Designing a minibinder for Paracoccus RecA

The binder covers a patch of strands and loops on the recombinase RecA from Paracoccus, of which the sequence here may be a single domain. The patch is rich in acidic side chains, with an arginine and several small nonpolar spots among them. The 83-residue minibinder meets it with its second and third helices.

Target sequence: MKIFVNSGSTATITATRDIVSGELVAEGALVGFAQADAAEGDLVAIVTEGVFQVDVLTATDVELGDVIYLDAGSLTTDATDTVRAGVAYSAGTSDGVTATVNVKINT

Starting binder sequence: SEEERERARFRSAEERQLFRIRLVLFAKEELAEQYRSLSLEERERLIEELIQEGIARGNPPEDDEESKAEIAARIEEIRRRRQ

Backbone model:
């Protein structure tokens, strides 16, 4: 198929800041976990598919299917002026500040 | 030293994420209006600058009046750069 490029499971971006392997970064509406350390200006591969166990900034419990957003590199349930990061793939109980949640990114 | 500054630039992803969560929470709770006045790009710049300063000092910002004033001044500086 001439229009097929690749599976879309990873992307290569230019780092806009120093990045440590495993950090969550955004490229516009696309979010991903860095596969390697990168200095600002370097190319870095990010993982753009999958379910990841992460801490979500939320004062309330998270339910399966809740939308999860990204604000300045932190995942949050607050949709106000944020970027959609994905959806909750598990429930998570909040301690009043954060909940540990499995998040399926870019969905 | 140069080694210390280089190490301060790079911390583990887990450690940086903990700083980031604390800073975003602080900004949203203590400086909500000022923080929300920033664009997404400006918020990322704010948080990254604060992380780098905290790493350089060897500790994250504290939840006190001095830190609040410092962050508020940084937000105003970032807003001023819009021109």
């Amino acid at each position: 198929m001439k229009i097929f490029v690749n599976s879309g499971s990873t992307a290569t971006i230019t780092a806009t800041r120093d990045i440590v392997s495993g950090e969550l970064v955004a490229e516009g509406a696309l979010v991903g976990f860095a596969q390697a350390d990168a200095a600002e200006g370097d190319l870095v591969a990010i993982v753009t598919e999958g379910v990841f166990q992460v801490d979500v900034l939320t004062a309330t419990d998270v339910e399966l299917g809740d939308v999860i957003y990204l604000d300045a590199g932190s995942l949050t349930t607050d949709a106000t002026d944020t970027v959609r990061a994905g959806v909750a793939y598990s429930a998570g109980t909040s301690d009043g500040v954060t909940a540990t949640v499995n998040v399926k990114i870019n969905t | 030293s140069e080694e210390e500054r280089e190490r301060a630039r790079f911390r583990s992803a887990e450690e940086r994420q903990l700083f980031r969560i604390r800073l975003v929470l602080f900004a949203k709770e203590e400086l909500a209006e000022q923080y929300r006045s920033l664009s997404l790009e400006e918020r990322e710049r704010l948080i990254e600058e604060l992380i780098q300063e905290g790493i350089a000092r060897g500790n994250p910002p504290e939840d006190d009046e001095e830190s609040k004033a410092e962050i508020a001044a940084r937000i105003e500086e970032i807003r001023r750069r819009r021109q």

Nothing here comes from experiment: all structures and effects on binding are computed predictions. Each design adds mutations to the incumbent, the best binder so far, and is compared with it. The starting binder is the first incumbent.

1. What does Glu14Arg+Lys28Arg do to the binder's second helix, where Glu14 has no lasting partner and Lys28 forms salt bridges with the target's Asp71 and Asp78? The design is expected to be a stronger binder and becomes the incumbent. Arg14 pairs with target Asp55, while Arg28 keeps both bridges and adds a hydrogen bond to the backbone of target Thr80. Binder Arg16, Leu18 and Ile21 also gain contacts. Both arginines plausibly suit this acidic surface, though this design cannot separate their contributions.

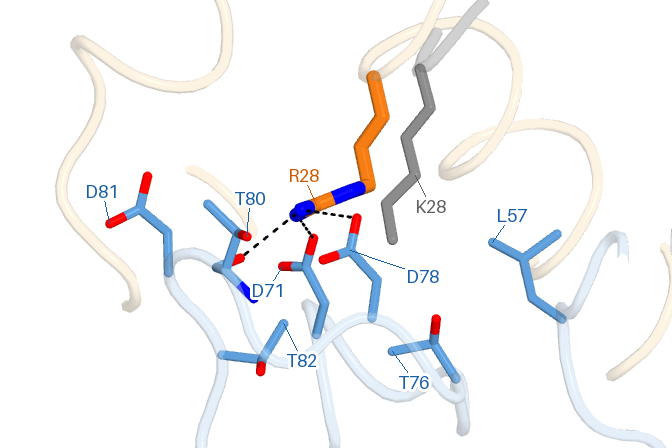
Lys28Arg is shown near target Asp71, Asp78 and Thr80, with the old side chain gray, the new one orange and target residues blue. Only one of the repeated predictions is pictured each time, with dashes for its possible hydrogen bonds; the discussion ignores those that don't recur across predictions.

2. Binder Gln17 hydrogen-bonds to the backbone of target Gly73, so what follows from Gln17Phe? A much weaker binder is expected, and the incumbent stays. The variant cannot be placed reliably on the target, leaving its contacts unknown. Phenylalanine has no side-chain group to make that hydrogen bond, and its ring may be too bulky beside the target loop.

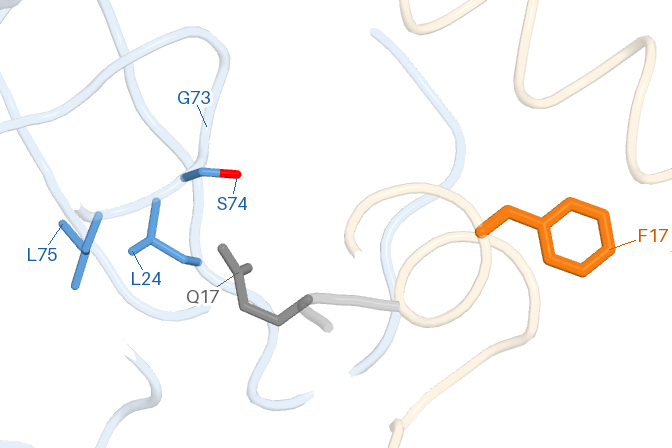
Gln17Phe is laid onto the incumbent's pose beside target Gly73, Ser74 and Leu75.

3. How does Arg11Lys fare, in a binder loop where the arginine only grazes target Val20? The design is expected to be about as strong a binder as the incumbent and is not kept. Lysine brushes Val20 just as lightly. Exchanging one positive side chain for another at the fringe of the interface probably changes little.

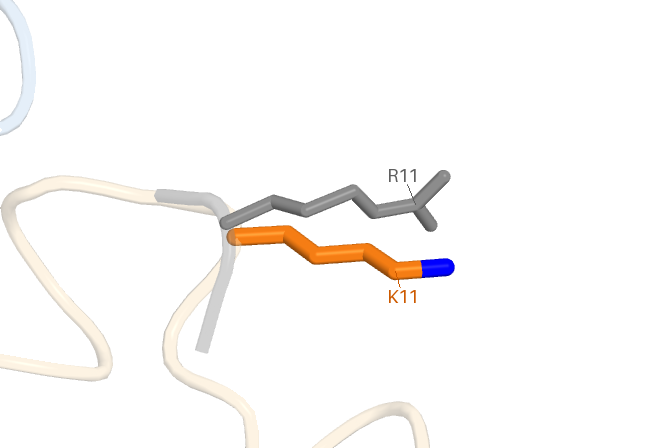
Arg11Lys is shown with no target residue close enough to be drawn.

4. Binder Arg20 forms a salt bridge with target Glu23, rests against Gly73 and lies near the target's positive Arg17, while binder Ile51 has no regular partner. What comes of Arg20Lys+Ile51Val? Predicted binding is essentially unchanged, so the incumbent remains. Lys20 is still near Arg17 and trades the Glu23 and Gly73 contacts for a backbone hydrogen bond with target Ser74; Val51 stays unengaged. The new bond and the retained charge may offset what is lost.

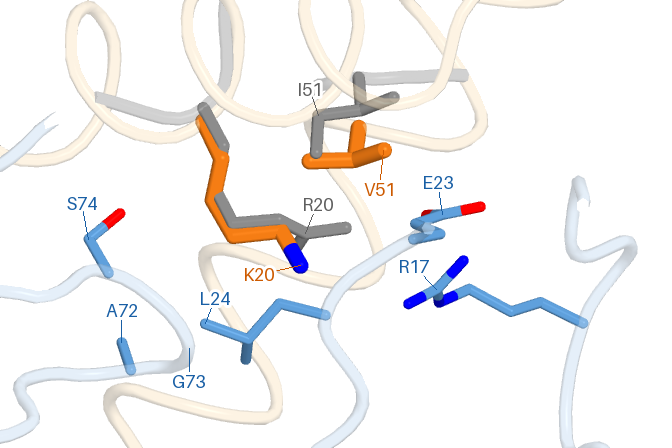
Arg20Lys+Ile51Val is shown with target Arg17, Glu23, Gly73 and Ser74.

5. Binder Ala13 touches target Gly22 and Glu23, Ile21 lies against target Asp55, Leu57 and Thr98, and Arg43 bridges to target Asp71 and Asp81. What happens with Ala13Pro+Ile21Val+Arg43His? This design is expected to be a far weaker binder and is dropped. No dependable bound arrangement emerges. Proline can disrupt a helix, valine has less reach than isoleucine, and histidine is mostly uncharged, so any of the three could be responsible.

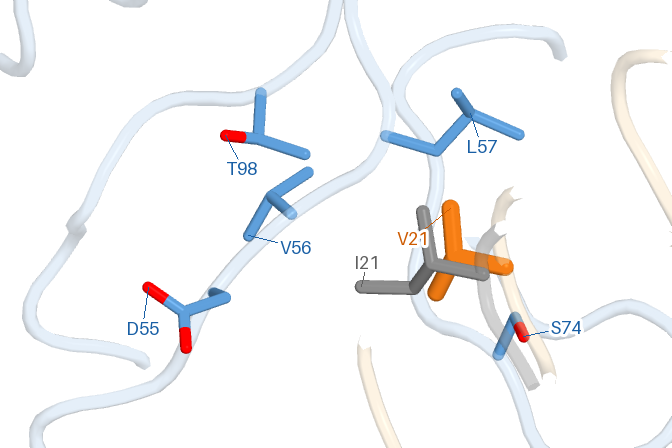
Ile21Val is overlaid on the incumbent's pose near target Asp55, Leu57 and Thr98.

6. What about Ala13Ser+Leu25Val, which changes the same alanine beside target Gly22 and Glu23, along with a leucine resting on target Leu57? The expectation is a much weaker binder, and the incumbent stands. Its position on the target is too uncertain to read contacts from. Serine and valine both favor helices less than the residues they replace, and valine may fall short of Leu57, but neither mutation can be singled out.

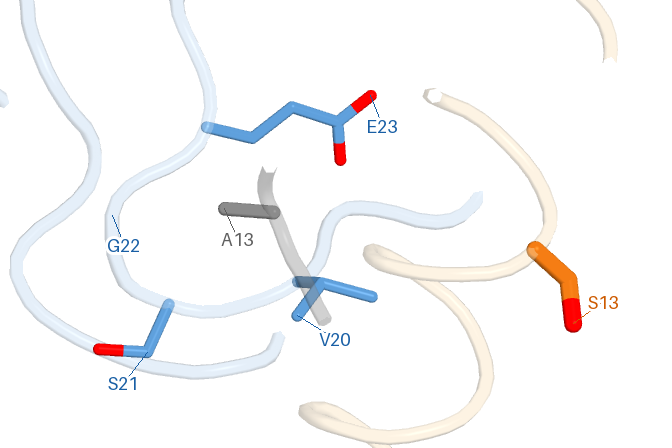
Ala13Ser is laid onto the incumbent's pose next to target Gly22 and Glu23.

7. How does Arg20Met affect the binder, given that the arginine touches target Glu23 and Gly73 but also sits near the like charge of target Arg17? The result is expected to be a far weaker binder and is set aside. Met20 finds no lasting partner, the binder shifts, and its Ala13 loses touch with target Gly22 and Glu23. The attraction of a positive charge to Glu23 seems to be worth more than relief from repulsion by Arg17.

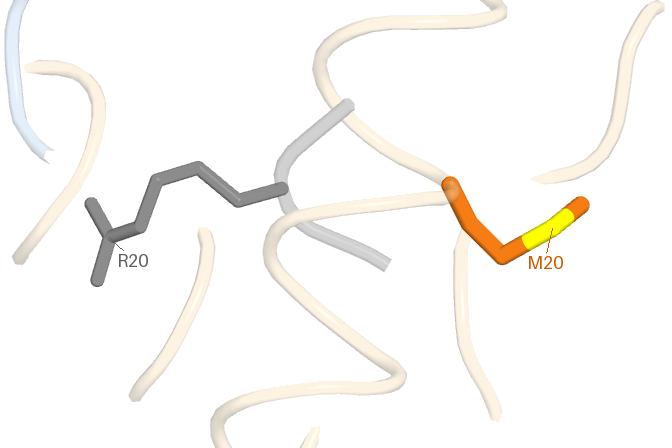
Arg20Met is shown with the old binder laid onto the new pose and no target residue near enough to be drawn.

8. On the binder's third helix, Leu40 makes only glancing contact with target Asp81 and Val83. What does Leu40Phe bring? It is expected to give a stronger binder, and this design takes over as incumbent. Phe40 settles against target Ala26, Leu70 and Val83, and binder Arg20 gains a hydrogen bond to the backbone of target Ala72. The larger ring probably covers a nonpolar patch that leucine hardly reaches.

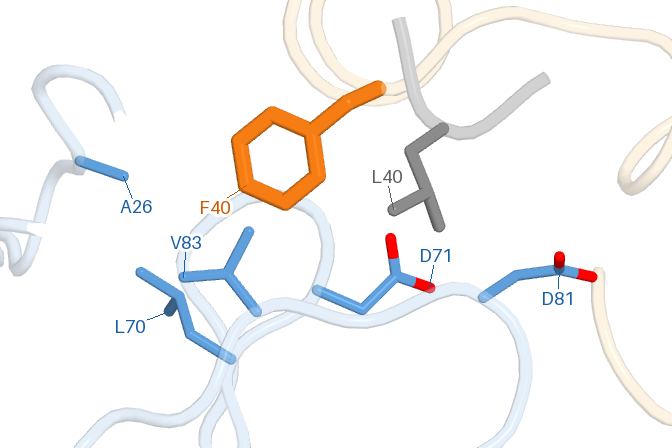
Leu40Phe is shown with target Ala26, Leu70 and Val83.

9. What is the effect of Leu25Arg, where the binder's leucine leans on target Leu57? The design is expected to be neither a stronger nor a weaker binder, and the incumbent is unchanged. Arg25 touches both Leu57 and target Val97, while binder Arg16 loses contact with target Val20. Arginine's long hydrocarbon stem can apparently stand in for leucine here.

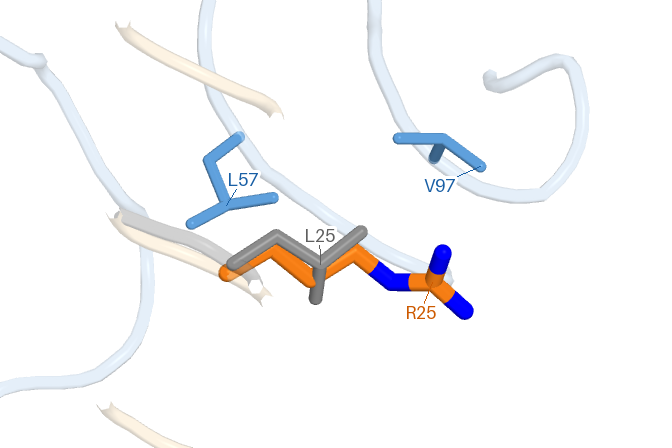
Leu25Arg is shown beside target Leu57 and Val97.

10. What of Leu25Arg+Glu29Arg+Ser37Asn, which joins that mutation beside target Leu57 to two at binder positions with no persistent hold on the target? Binding is expected to stay about level, and the mutations are not carried forward. Arg25 again meets target Leu57 and Val97, while Arg29 and Asn37 find no partners. Extra positive charge seems to offer little without an acidic group to pair with.

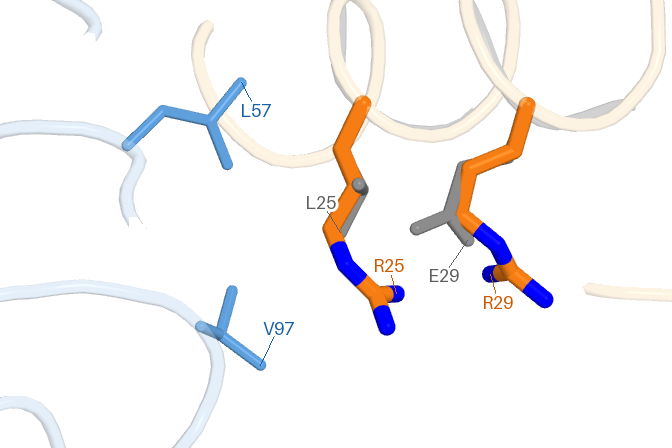
Leu25Arg and Glu29Arg are shown with target Leu57 and Val97.

11. Binder Leu25 still touches target Leu57, Arg36 now forms a salt bridge with target Asp81, and Asp63 sits unengaged in a binder loop. How does Leu25Arg+Arg36Lys+Asp63Pro compare? It is expected to be a stronger binder, and all three mutations enter the incumbent. Arg25 lies against target Leu57 and Val97, Lys36 only skims Asp81, and Pro63 has no target partner. The contacts do not explain the gain. Since Leu25Arg alone is neutral, the cause presumably involves one or both of the others, perhaps proline stiffening the loop.

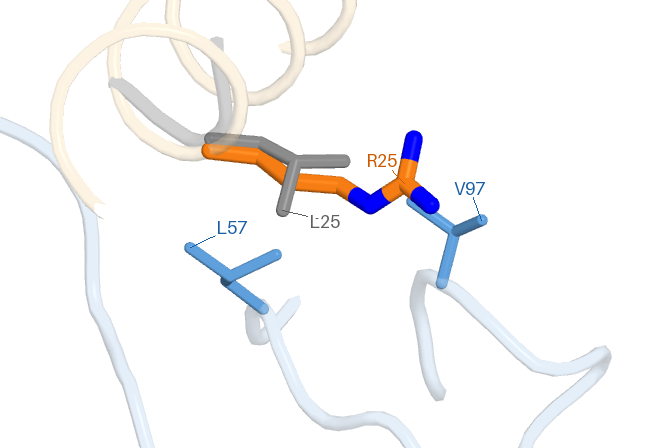
Leu25Arg is shown in this design next to target Leu57 and Val97.

12. Binder Leu18 rests against target Asp55, so what does Leu18Val do? A weaker binder is expected, and the leucine is retained. Val18 makes no consistent contact with the target, although binder Lys36 now sits against target Asp81. Valine is probably too short to reach Asp55, and it is also less suited to a helix.

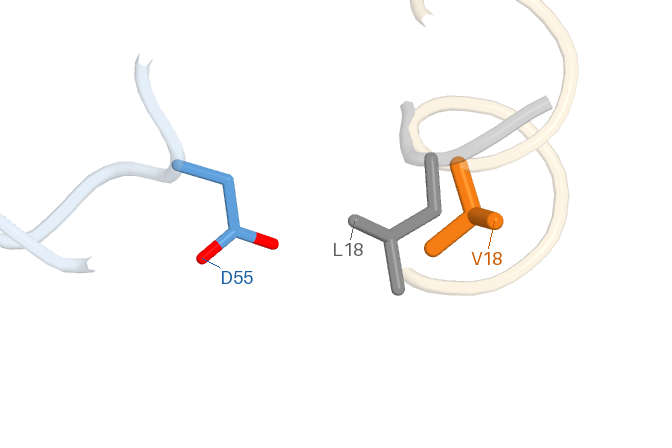
Leu18Val is shown with target Asp55.

13. Binder Tyr35 hydrogen-bonds to target Asp71, Arg43 engages both Asp71 and the backbone of target Asp81, and Glu44 pairs with target Arg17 while touching Ala72. Where does Tyr35Ile+Arg43Gln+Glu44Arg lead? The design is expected to be a much weaker binder and is discarded. It yields no trustworthy model of the complex. Removing a hydroxyl and a positive charge near Asp71 could hurt, as could putting an arginine opposite Arg17, but their shares are unknown.

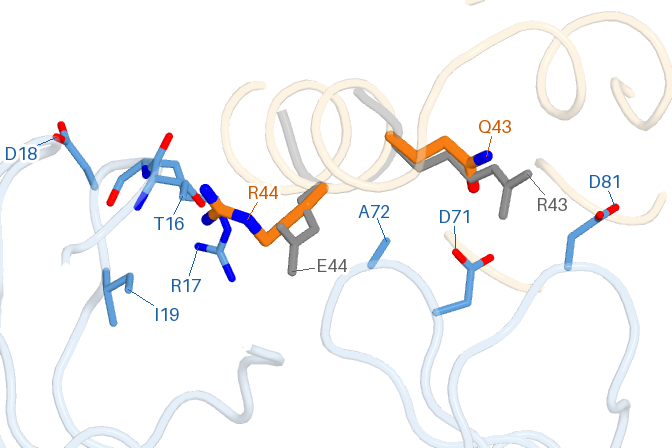
Glu44Arg and Arg43Gln are laid onto the incumbent's pose near target Arg17, Asp71, Ala72 and Asp81.

14. What if Leu18Phe puts a larger side chain where the binder's leucine meets target Asp55? This design is expected to be a weaker binder, so the incumbent holds. Phe18 does not keep the contact, and binder Arg14 loses its salt bridge with Asp55, though Lys36 gains contact with target Asp81. With valine also unfavorable, the position seems to need leucine's particular size and shape.

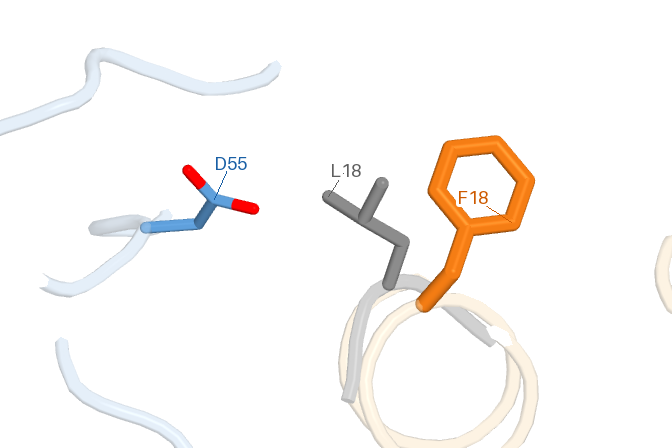
Leu18Phe is shown beside target Asp55.

15. How does the binder respond to Arg14Asn, at the arginine that pairs with target Asp55? It is expected to be a weaker binder, and Arg14 stays. Asn14 has no stable partner, binder Leu18 loses Asp55, and binder Ile21 loses target Thr98. This single mutation suggests that the long, charged side chain matters in its own right, perhaps also holding its helical neighbors against the target.

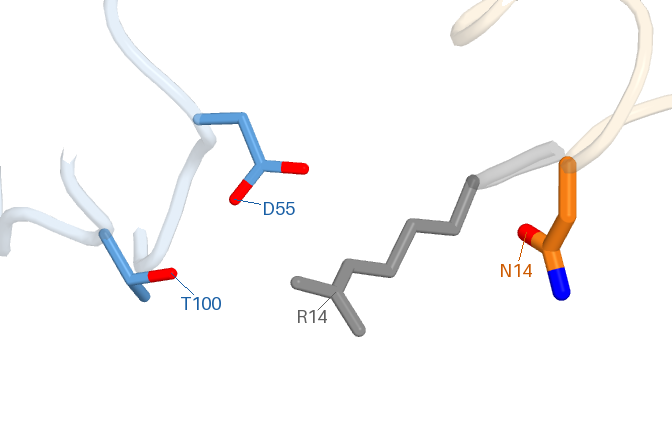
Arg14Asn is shown with target Asp55 and Thr100.

16. In the current incumbent, Arg20 bonds to the backbone of target Ala72 as well as contacting Glu23 and Gly73. What does Arg20Met do in this setting? The design is expected to be a weaker binder and is not adopted, though the loss is milder than in design 7. Met20 keeps only the Gly73 contact, while binder Val24 and Phe40 come to touch target Asp71. These contacts may soften the loss of the positive charge without making up for it.

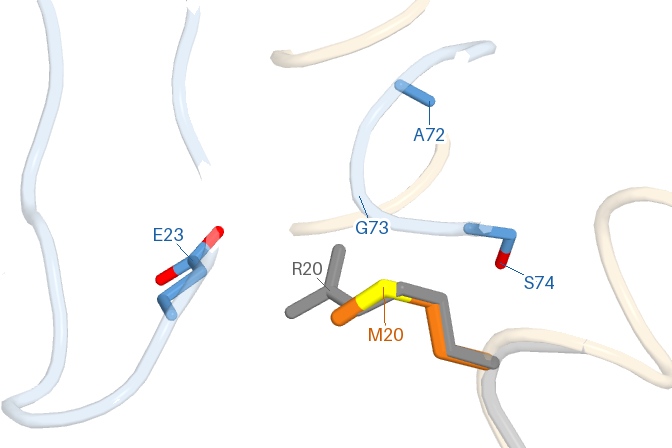
Arg20Met is shown with target Glu23, Ala72, Gly73 and Ser74.

The best binder overall is design 11, which carries Glu14Arg+Leu25Arg+Lys28Arg+Arg36Lys+Leu40Phe+Asp63Pro. It is expected to be a far stronger binder than the starting design, and its interface is predicted with confidence.

Final binder sequence: SEEERERARFRSARERQLFRIRLVRFAREELAEQYKSLSFEERERLIEELIQEGIARGNPPEPDEESKAEIAARIEEIRRRRQ

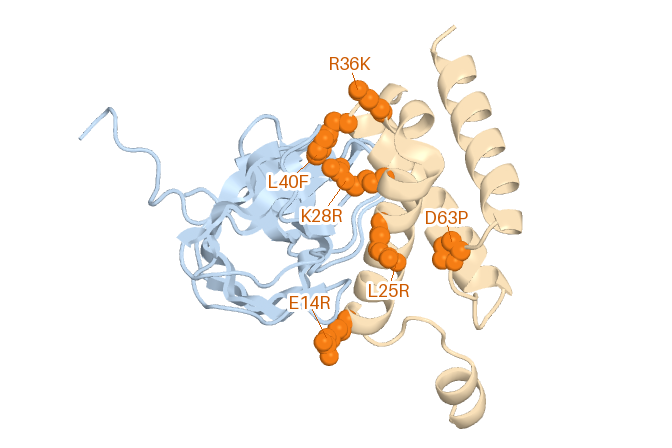
The final complex is shown with the target pale blue, the binder pale orange and the side chains that differ from the start as orange spheres.

Against this target, the predictions favor long positive side chains placed directly opposite acidic ones. Binder Arg14 pairs with target Asp55, Arg20 with Glu23, Arg28 with Asp71 and Asp78, and Arg43 with Asp71. Single mutations support the first two, and lysine appears tolerable at position 20; the evidence for the other two comes from combined mutations. Binder Gln17 and Tyr35 add hydrogen bonds to the target's Gly73 backbone and Asp71, while binder Glu44 and Glu48 supply negative charge opposite target Arg17.

The predictions also favor nonpolar side chains of matching size: phenylalanine at binder position 40 over target Ala26, Leu70 and Val83, and leucine at 18 against target Asp55. Binder Ile21 and either leucine or arginine at 25 cover target Leu57. They disfavor losing the charge at binder position 14 or 20, phenylalanine at 17, and valine or phenylalanine at 18. With less certainty about the cause, they also argue against combinations that put poor helix formers into the second helix or remove the partners of target Asp71 and Arg17.